Side-chain substitutions in a minibinder against a bacterial serine acetyltransferase

The site addressed on this bacterial serine acetyltransferase poses a problem of mixed chemistry. Loops rich in glycine, alanine and valine offer small nonpolar surfaces and exposed peptide groups, while charged residues lie at the margins. A binder must cover the nonpolar surface without leaving polar groups stripped of water and unpaired.

The target sequence is: MSIIEDARLIMKKDKAAKSLLEVVLCYPGLHALIFYKIARKFYLKRMFFIARLISQLGRFFTGIEIHPGAKIGKGLFIDHGMGVVIGETAEIGDNVTIYHGVTLGATGNETTVKRHPTVEDDVIIGAGAKILGPVRIGRGAKIGANAVVLKDVPPYTTVVGIPAVEVKRRREKMLREVFQ

The starting binder, of 74 residues, is: ERITDEELDVLFAAKNIEIEISAEIEGDDPDNYDEHQVMRYRNLDTGITVVVEIEYEYRDGELVDAEVDLSAYR

In silico complex, binder last:
């Protein structure tokens, strides 16, 4: 388990993928996850130097930096990936999509061990977004490209801007959907 | 005026998207002012442009309100 399983999940999410072989050989997001999984095995055995070395080799090869301390669920799809950074105490749920240049980082002002974001299931994070601090990104939320997120985001909410703020849907659309 | 799901997806997809961000500040007080921020996302393959306009309101150094308007055009 489950380089092939990861590759199949990527094929389901990426309409541009032509074959399983293409995903296995050419998708840097999958390669980064492989390095992360290997590095994390060492990390959990408290072999921190080797874990970090493997993580840095993954970064060199793929342009994607995933700290081996991060907790990552099933089906993470990192699309394009160059410039993605995922910090040590980040938590990522299932079926999350992350585009290139996304940062799950700390602000540097934290007084606790948990200093990186928690991203719940089904979240989509647009290219270049910066999610900083121990904030929670609720299930199904969508983060607009280049947004800077400094506060919790409710489930099924879209945020945009610098700083990120909620895009509120008009009440007229909600009422129309209910009465149809 | 109503943005479609295809148009909205421009806010997240990475390929061939040009992003331009600008802002204008109204007010002479650094703790009490408004900001008009415009983010333009242009899909270079389709020509679809999504414009995100945000009016931020800052009072006593804090963000107290923001209004977001989305529009799309070619």
């Amino acid at each position: 388990m489950s380089i092939i399983e990861d590759a199949r999940l990527i094929m389901k999410k990426d309409k541009a993928a032509k074959s399983l072989l293409e995903v296995v050989l050419c998708y840097p997001g999958l390669h980064a996850l492989i390095f992360y999984k290997i590095a994390r095995k060492f990390y959990l055995k408290r072999m921190f130097f080797i874990a970090r070395l493997i993580s840095q080799l993954g970064r060199f090869f793929t342009g994607i930096e995933i700290h081996p301390g991060a907790k990552i669920g099933k089906g993470l799809f990192i699309d394009h990936g160059m410039g993605v950074v995922i910090g040590e105490t980040a938590e990522i749920g299932d079926n999350v999509t992350i585009y290139h240049g996304v940062t799950l980082g700390a602000t540097g002002n934290e007084t606790t061990v948990k200093r990186h974001p928690t991203v719940e299931d089904d979240v989509i994070i647009g290219a270049g977004a910066k999610i900083l601090g121990p904030v929670r990104i609720g299930r199904g939320a969508k983060i607009g490209a280049n947004a800077v997120v400094l506060k919790d985001v409710p489930p099924y909410t879209t945020v945009v801007g610098i700083p990120a703020v909620e895009v509120k849907r008009r009440r007229e659309k909600m009422l129309r959907e209910v009465f149809q | 005026e109503r943005i479609t799901d295809e148009e909205l997806d421009v806010l997240f997809a990475a390929k061939n998207i040009e992003i331009e961000i600008s802002a204008e500040i109204e007010g002479d007080d650094p703790d009490n002012y408004d900001e008009h921020q415009v983010m333009r996302y242009r899909n270079l393959d389709t020509g679809i442009t999504v414009v995100v306009e945000i009016e931020y309101e800052y009072r006593d150094g804090e963000l107290v309100d923001a209004e977001v308007d989305l529009s799309a055009y070619r």

All structures and binding outcomes described here come from computation, and none has been measured. The starting binder presents its first helix and the following loop to target residues including His80, Tyr99 and Lys142 to Ala145, and lays its strands across the target's Val160 to Val167. Each mutant is made from, and compared with, the incumbent, meaning the best design so far. Substitutions always refer to the binder.

1. Lys15Tyr, in the loop after the first helix, is predicted to leave binding about the same. The lysine rests against the target's His80, and the tyrosine does likewise. A ring can apparently stand in for the lysine's hydrocarbon stem here without gain, and the starting design remains the incumbent.

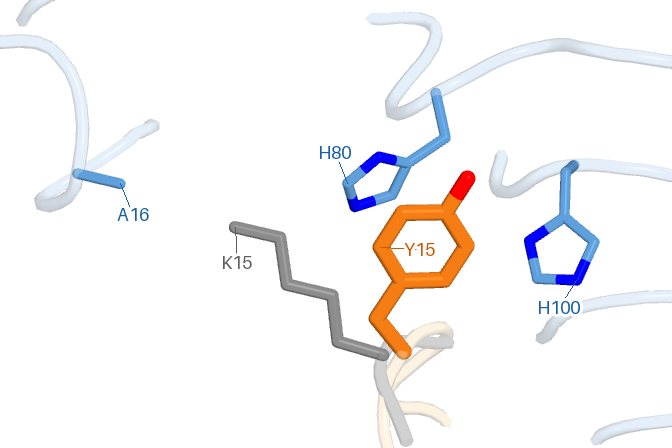
Lys15Tyr near the target's Ala16, His80 and His100, with the old side chain gray, the new one orange and target residues blue. In every panel, a dashed line is a polar contact in that particular model; the text follows the consensus of the predictions, so the two can differ.

2. Ile54Gln, on the third strand, is predicted to impair binding severely. Isoleucine nestles against the target's Val160 and Val165, whereas glutamine only grazes Val160 and Gly161. The likely cost is the replacement of a branched hydrocarbon with an amide, to which valine side chains offer no hydrogen bonds. Ile54 is kept.

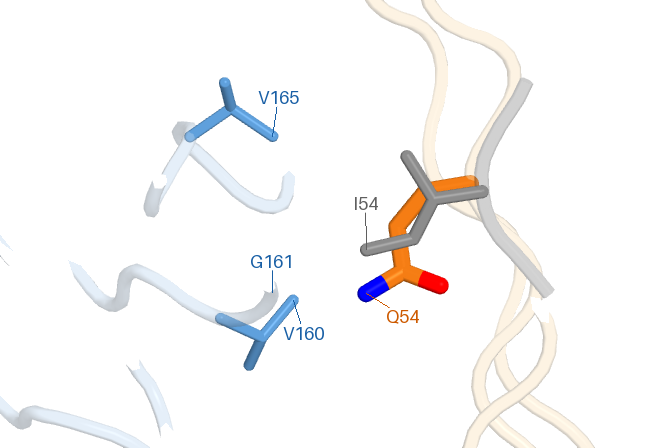
Ile54Gln with the target's Val160, Gly161 and Val165.

3. Together, Ala14Leu, Tyr58Phe and Ala66Gln are predicted to impair binding greatly. In the incumbent, loop residue Ala14 meets the target's Tyr99, Tyr58 on the third strand brushes Pro163, and Ala66 on the fourth lies against Val165. The mutant cannot be placed reliably on the target, so its contacts cannot be read and no single substitution can be blamed. It is discarded.

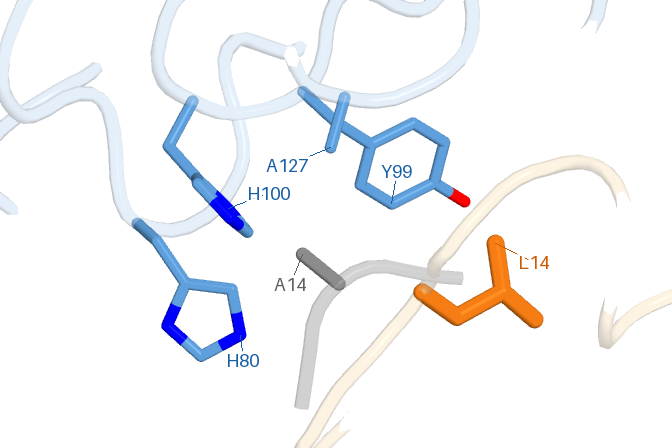
Ala14Leu with the target's His80, Tyr99, His100 and Ala127.

4. For Glu1Asn, predicted binding is essentially unchanged. Neither residue makes a lasting contact with the target from this terminal loop, which probably explains why removing the side chain's charge matters so little. The incumbent stands.

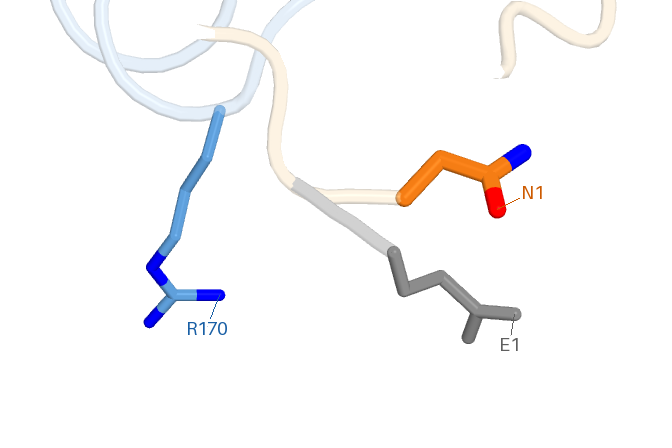
Glu1Asn with the target's Arg170.

5. The combination of Glu1Leu, Ala14Thr and Gln37Asn is predicted to impair binding. Position 1 stays clear of the target, and Thr14 keeps the contact with its Tyr99. On the second strand, Gln37 hydrogen-bonds to the backbone of the target's Ile162, but asparagine, one methylene shorter, scarcely reaches that residue. The binder's Tyr56 gains contact with Ile162. The lost hydrogen bond is a plausible cause, though it is not tested alone, and the mutant is dropped.

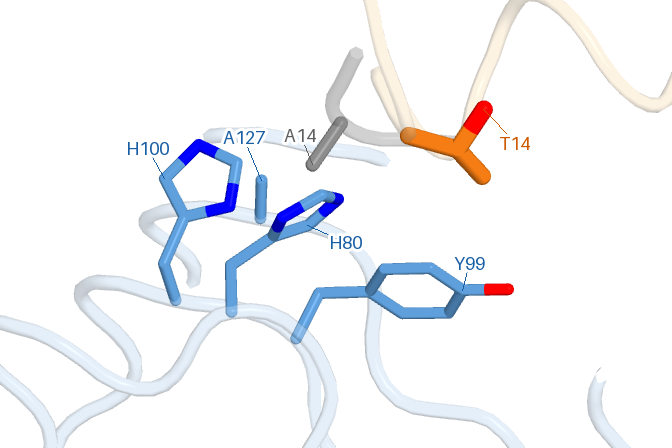
Ala14Thr with the target's His80, Tyr99, His100 and Ala127.

6. Phe12Glu, in the first helix, is also predicted to impair binding. Phenylalanine covers the target's Gly126 and Lys142 to Gly144. Glutamate instead touches Ile124, forms a salt bridge with Lys142 and makes a main-chain hydrogen bond with Ala127, while the binder's Ile21 gains contact with the target's Asn146. These additions seem not to repay the loss of a broad ring lying over glycine-rich backbone, and the substitution is not retained.

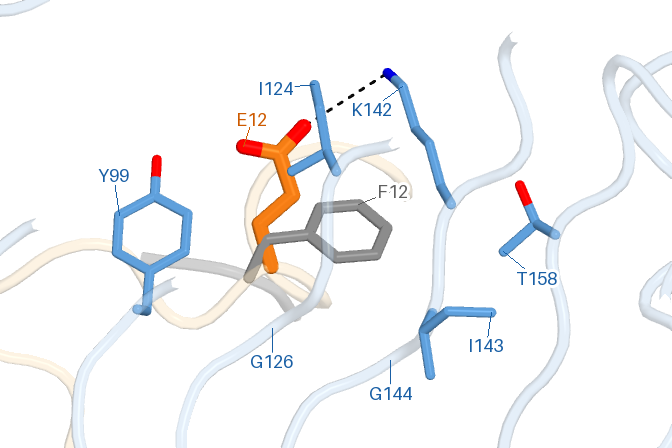
Phe12Glu with target residues including Ile124, Gly126, Lys142, Ile143 and Gly144.

7. Arg2Gln, Phe12Tyr and Leu63Met are jointly predicted to improve binding. Glutamine removes a positive charge from the N-terminal loop, close to the target's Lys173, and only skims Arg171. Tyr12 retains an aromatic ring, now against the target's Ile124, Lys142 and Thr158. On the fourth strand, Met63 settles onto the target's Val165, which leucine only brushed. Elsewhere, the binder's Asp5 forms a salt bridge with the target's Arg169, and Leu8 leans on that arginine. Binder Ala13 gains a backbone hydrogen bond to the target's Tyr99 as Ala14 loses contact with it. Reduced repulsion and closer packing could both contribute, but the credit cannot be divided. This mutant becomes the incumbent.

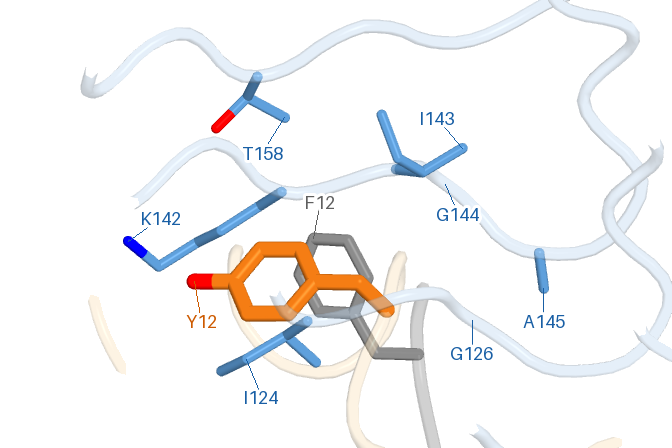
Phe12Tyr with target residues including Ile124, Gly126, Lys142 and Thr158.

8. Ala66Met, on the fourth strand, is predicted to impair binding sharply. Both side chains lie against the target's Val165, and methionine would ordinarily suit such a nonpolar neighbor. The contacts do not explain the loss, and Ala66 stays.

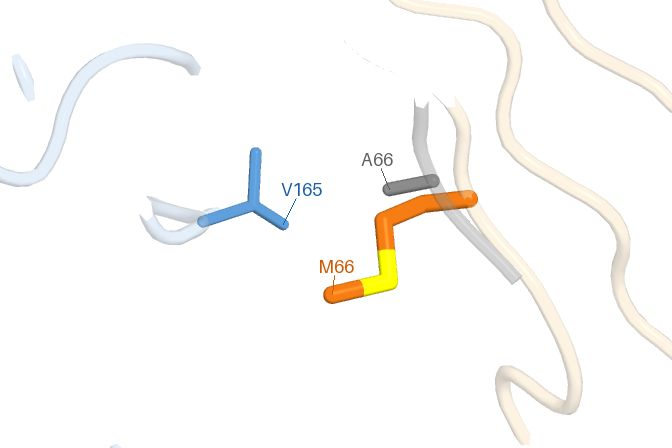
Ala66Met with the target's Val165.

9. Leu8Tyr, in the first helix, is predicted to improve binding. Leucine touches the target's Arg169, whereas tyrosine lies against Thr158 and Arg170 and hydrogen-bonds to Thr158. The binder's Leu11 also gains contact with the target's Val160. Tyrosine probably suits this partly polar margin because its ring can lie along an arginine side chain while its hydroxyl accepts or donates a hydrogen bond. The mutant takes over as incumbent.

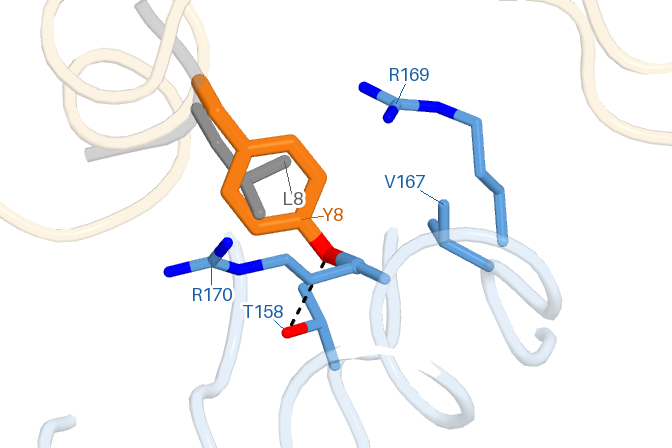
Leu8Tyr with the target's Thr158, Val167, Arg169 and Arg170.

10. When Leu11Phe, Tyr12His and Tyr41Met are combined, they are predicted to impair binding heavily. In the helix, Phe11 loses both the main-chain hydrogen bond to the target's Ala145 and the contact with Val160. His12 exchanges firm contact with the target's Ile124 and Lys142 for glancing ones around Gly126 and Gly144. On the second strand, Met41 lacks the hydroxyl with which tyrosine can bond to the backbone of Ala145, and hardly meets that residue. The binder's Lys15 also loses a salt bridge to the target's Asp79, and Ile19 leaves Ala145. New contacts from binder Ala13 and Met39 to the target's Tyr99 and Ile162 do not compensate. The loosening around Ala145 may be decisive, but no substitution is isolated, and none is kept.

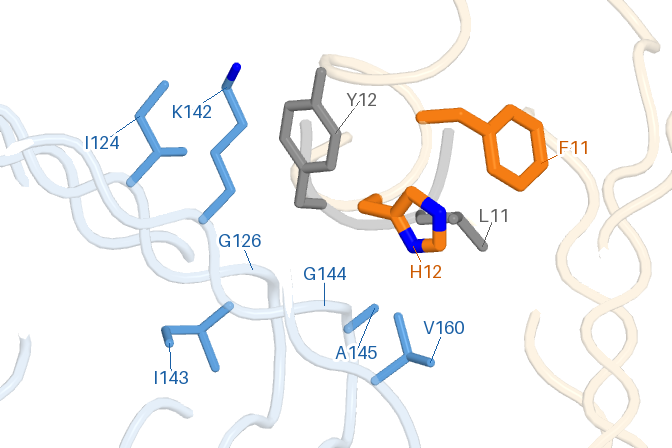
Tyr12His and Leu11Phe with target residues including Ile124, Lys142, Ala145 and Val160.

11. Ala13Val, just beyond the helix, is predicted to impair binding. The backbone hydrogen bond to the target's Tyr99 gives way to a marginal contact, and the binder's Leu11 loses the target's Val160. Since valine has the same main-chain groups as alanine, its branched side chain presumably disturbs how the loop sits. The incumbent keeps Ala13.

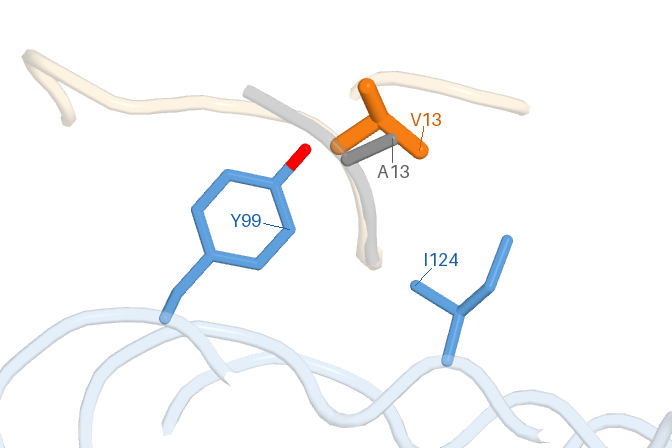
Ala13Val with the target's Tyr99 and Ile124.

12. The mutant carrying Gln2Lys, Lys15His and Tyr41Trp is predicted to impair binding by a wide margin. Lys2 skims the target's Glu172, where glutamine had no stable partner. His15 hydrogen-bonds to the target's His80 but gives up the salt bridges that lysine makes in the incumbent with Asp14 and Asp79. Trp41 still covers the target's Ala145, without the hydrogen bond to its backbone. The whole binder shifts, so that its Tyr12 gains the target's Ala127, Ile143 and Gly144, while Tyr8 loses Thr158 and Leu11 loses Val160. Lost polar pairings and the displacement may both matter. All three substitutions are set aside.

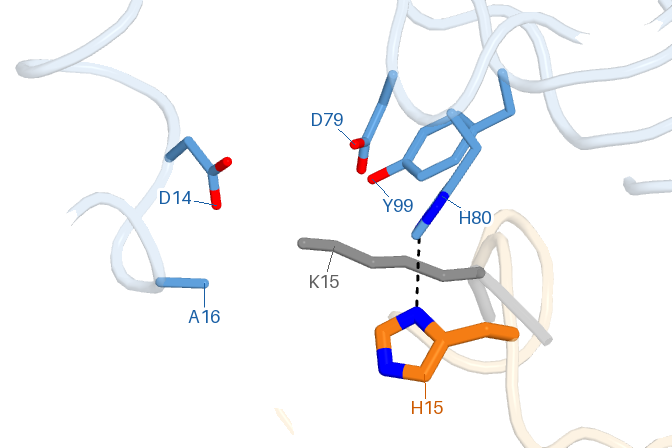
Lys15His with target residues including Asp14, Asp79 and His80.

13. With Ala66Trp, binding is predicted to stay much as it is. Tryptophan keeps the contact with the target's Val165 and hydrogen-bonds to the backbone of Glu166, while the binder's Tyr8 gains contact and a hydrogen bond with the target's Glu172. Bulk alone therefore cannot explain the methionine result at this position. The indole's hydrogen bond may offset some other cost, but the incumbent is not displaced.

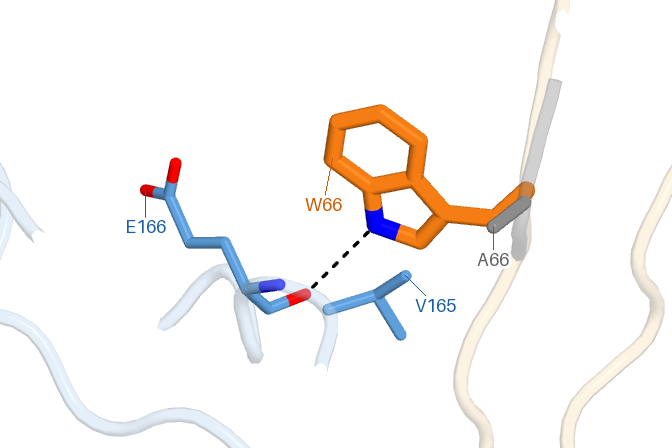
Ala66Trp with the target's Val165 and Glu166.

14. Ile3Tyr, Tyr58Glu and Ala66Arg are together predicted to impair binding markedly. In the N-terminal loop, Tyr3 turns a faint contact with the target's Arg169 into a firm one with a backbone hydrogen bond. Glu58 loses the light touch on the target's Pro163, and Arg66 brings a charge beside Val165. The binder's Tyr41 also loses its hydrogen bond to the target's Ala145. Placing charges near nonpolar surface may be costly, although the individual effects are unresolved. The mutant is rejected.

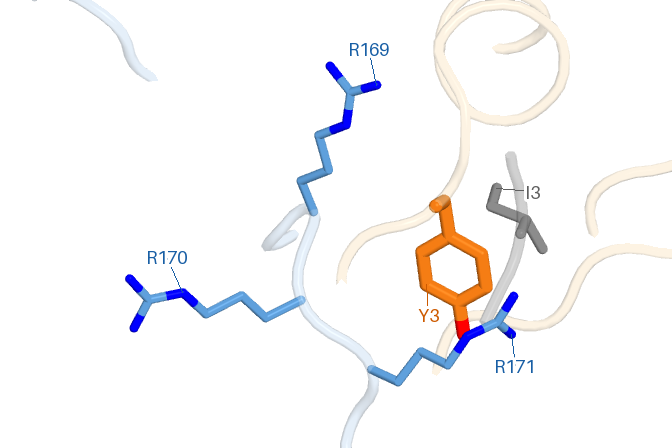
Ile3Tyr with the target's Arg169, Arg170 and Arg171.

15. Met39Ile, Val52Ala and Tyr56Ala, on the second and third strands, leave predicted binding roughly level. Ile39 and Ala52 keep only faint contact with the target's Gly161 and Val160, respectively. Ala56 forfeits tyrosine's hydrogen bonds to the backbone of the target's Ile162 and Pro163, along with its packing against Pro163 and Val165. The binder's Tyr41 again loses its bond to the target's Ala145. In return, binder Tyr8 hydrogen-bonds to the target's Glu172, Ala13 meets Tyr99, and Val68 meets Val167. These gains may compensate, but the contacts do not clearly explain such tolerance. The incumbent is retained.

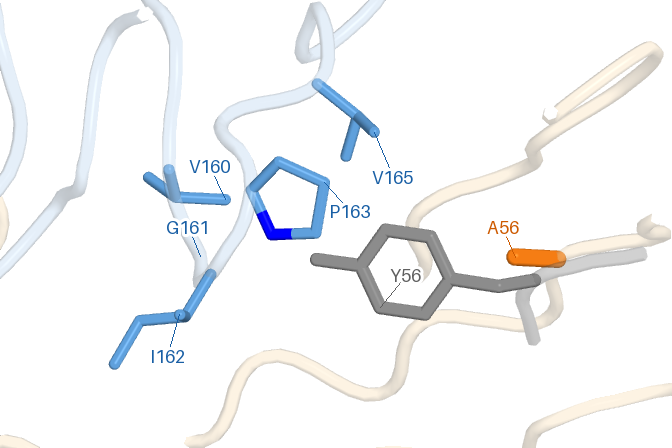
Tyr56Ala with the target's Val160, Gly161, Ile162, Pro163 and Val165.

16. Ile3Gln, Asp5Leu and Tyr58Leu in combination are predicted to impair binding severely. In the incumbent, Ile3 and Tyr58 only skirt the target's Arg169 and Pro163, whereas Asp5 in the helix forms salt bridges with Arg170 and Lys173. Leucine cannot pair with these charges, which makes it a reasonable suspect. However, no dependable bound arrangement emerges for the mutant, so the cause remains uncertain and it is not carried forward.

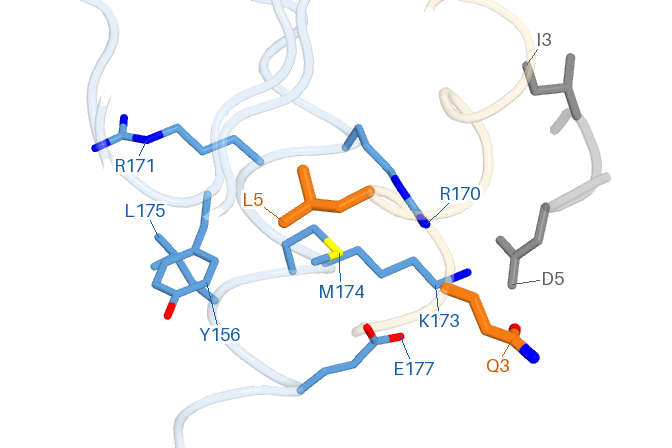
Asp5Leu and Ile3Gln, laid onto the incumbent's pose, with target residues including Arg170, Arg171 and Lys173.

The best design overall is mutant 9, which differs from the start by Arg2Gln, Leu8Tyr, Phe12Tyr and Leu63Met. It is predicted to bind far better than the starting design, and its interface is modelled with confidence.

Its sequence is: EQITDEEYDVLYAAKNIEIEISAEIEGDDPDNYDEHQVMRYRNLDTGITVVVEIEYEYRDGEMVDAEVDLSAYR

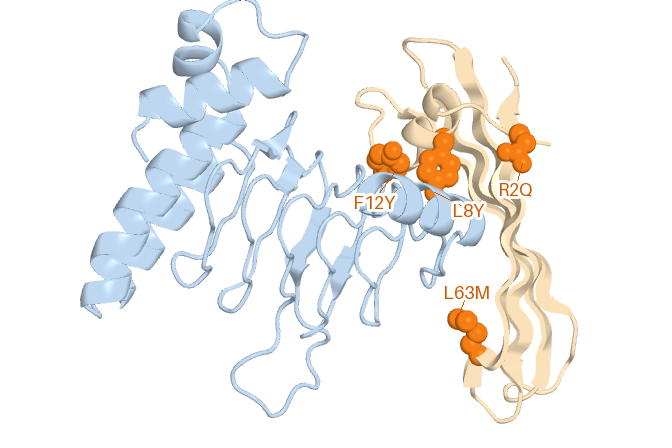
The final complex, with the target pale blue, the binder pale orange and the side chains that differ from the start as orange spheres.

For this target, the predictions favor nonpolar contact along the valine-rich stretch, framed by polar pairings. Single substitutions give the firmest guidance: hydrophobic Ile54 against the target's Val160 and Val165, tyrosine at binder position 8 against Thr158 and Arg170, phenylalanine or tyrosine at 12 beside Lys142, and a small alanine at 13, whose backbone bonds to Tyr99. Evidence from combined substitutions is weaker. It favors keeping binder Leu11 and Tyr41 on the target's Ala145, Gln37 within reach of the Ile162 backbone, Asp5 facing Arg170 and Lys173, and Lys15 facing Asp14 and Asp79, with a neutral residue at 2 and methionine at 63.

The predictions argue against glutamine at binder position 54, glutamate at 12, valine at 13 and methionine at 66, although tryptophan is tolerated there. Tyr58 is best left alone, since every mutant that changes it fares badly, albeit always with other substitutions. Position 1 appears permissive, and positions 39, 52 and 56 tolerate the combined change tried. An added salt bridge or hydrogen bond does not by itself ensure better predicted binding.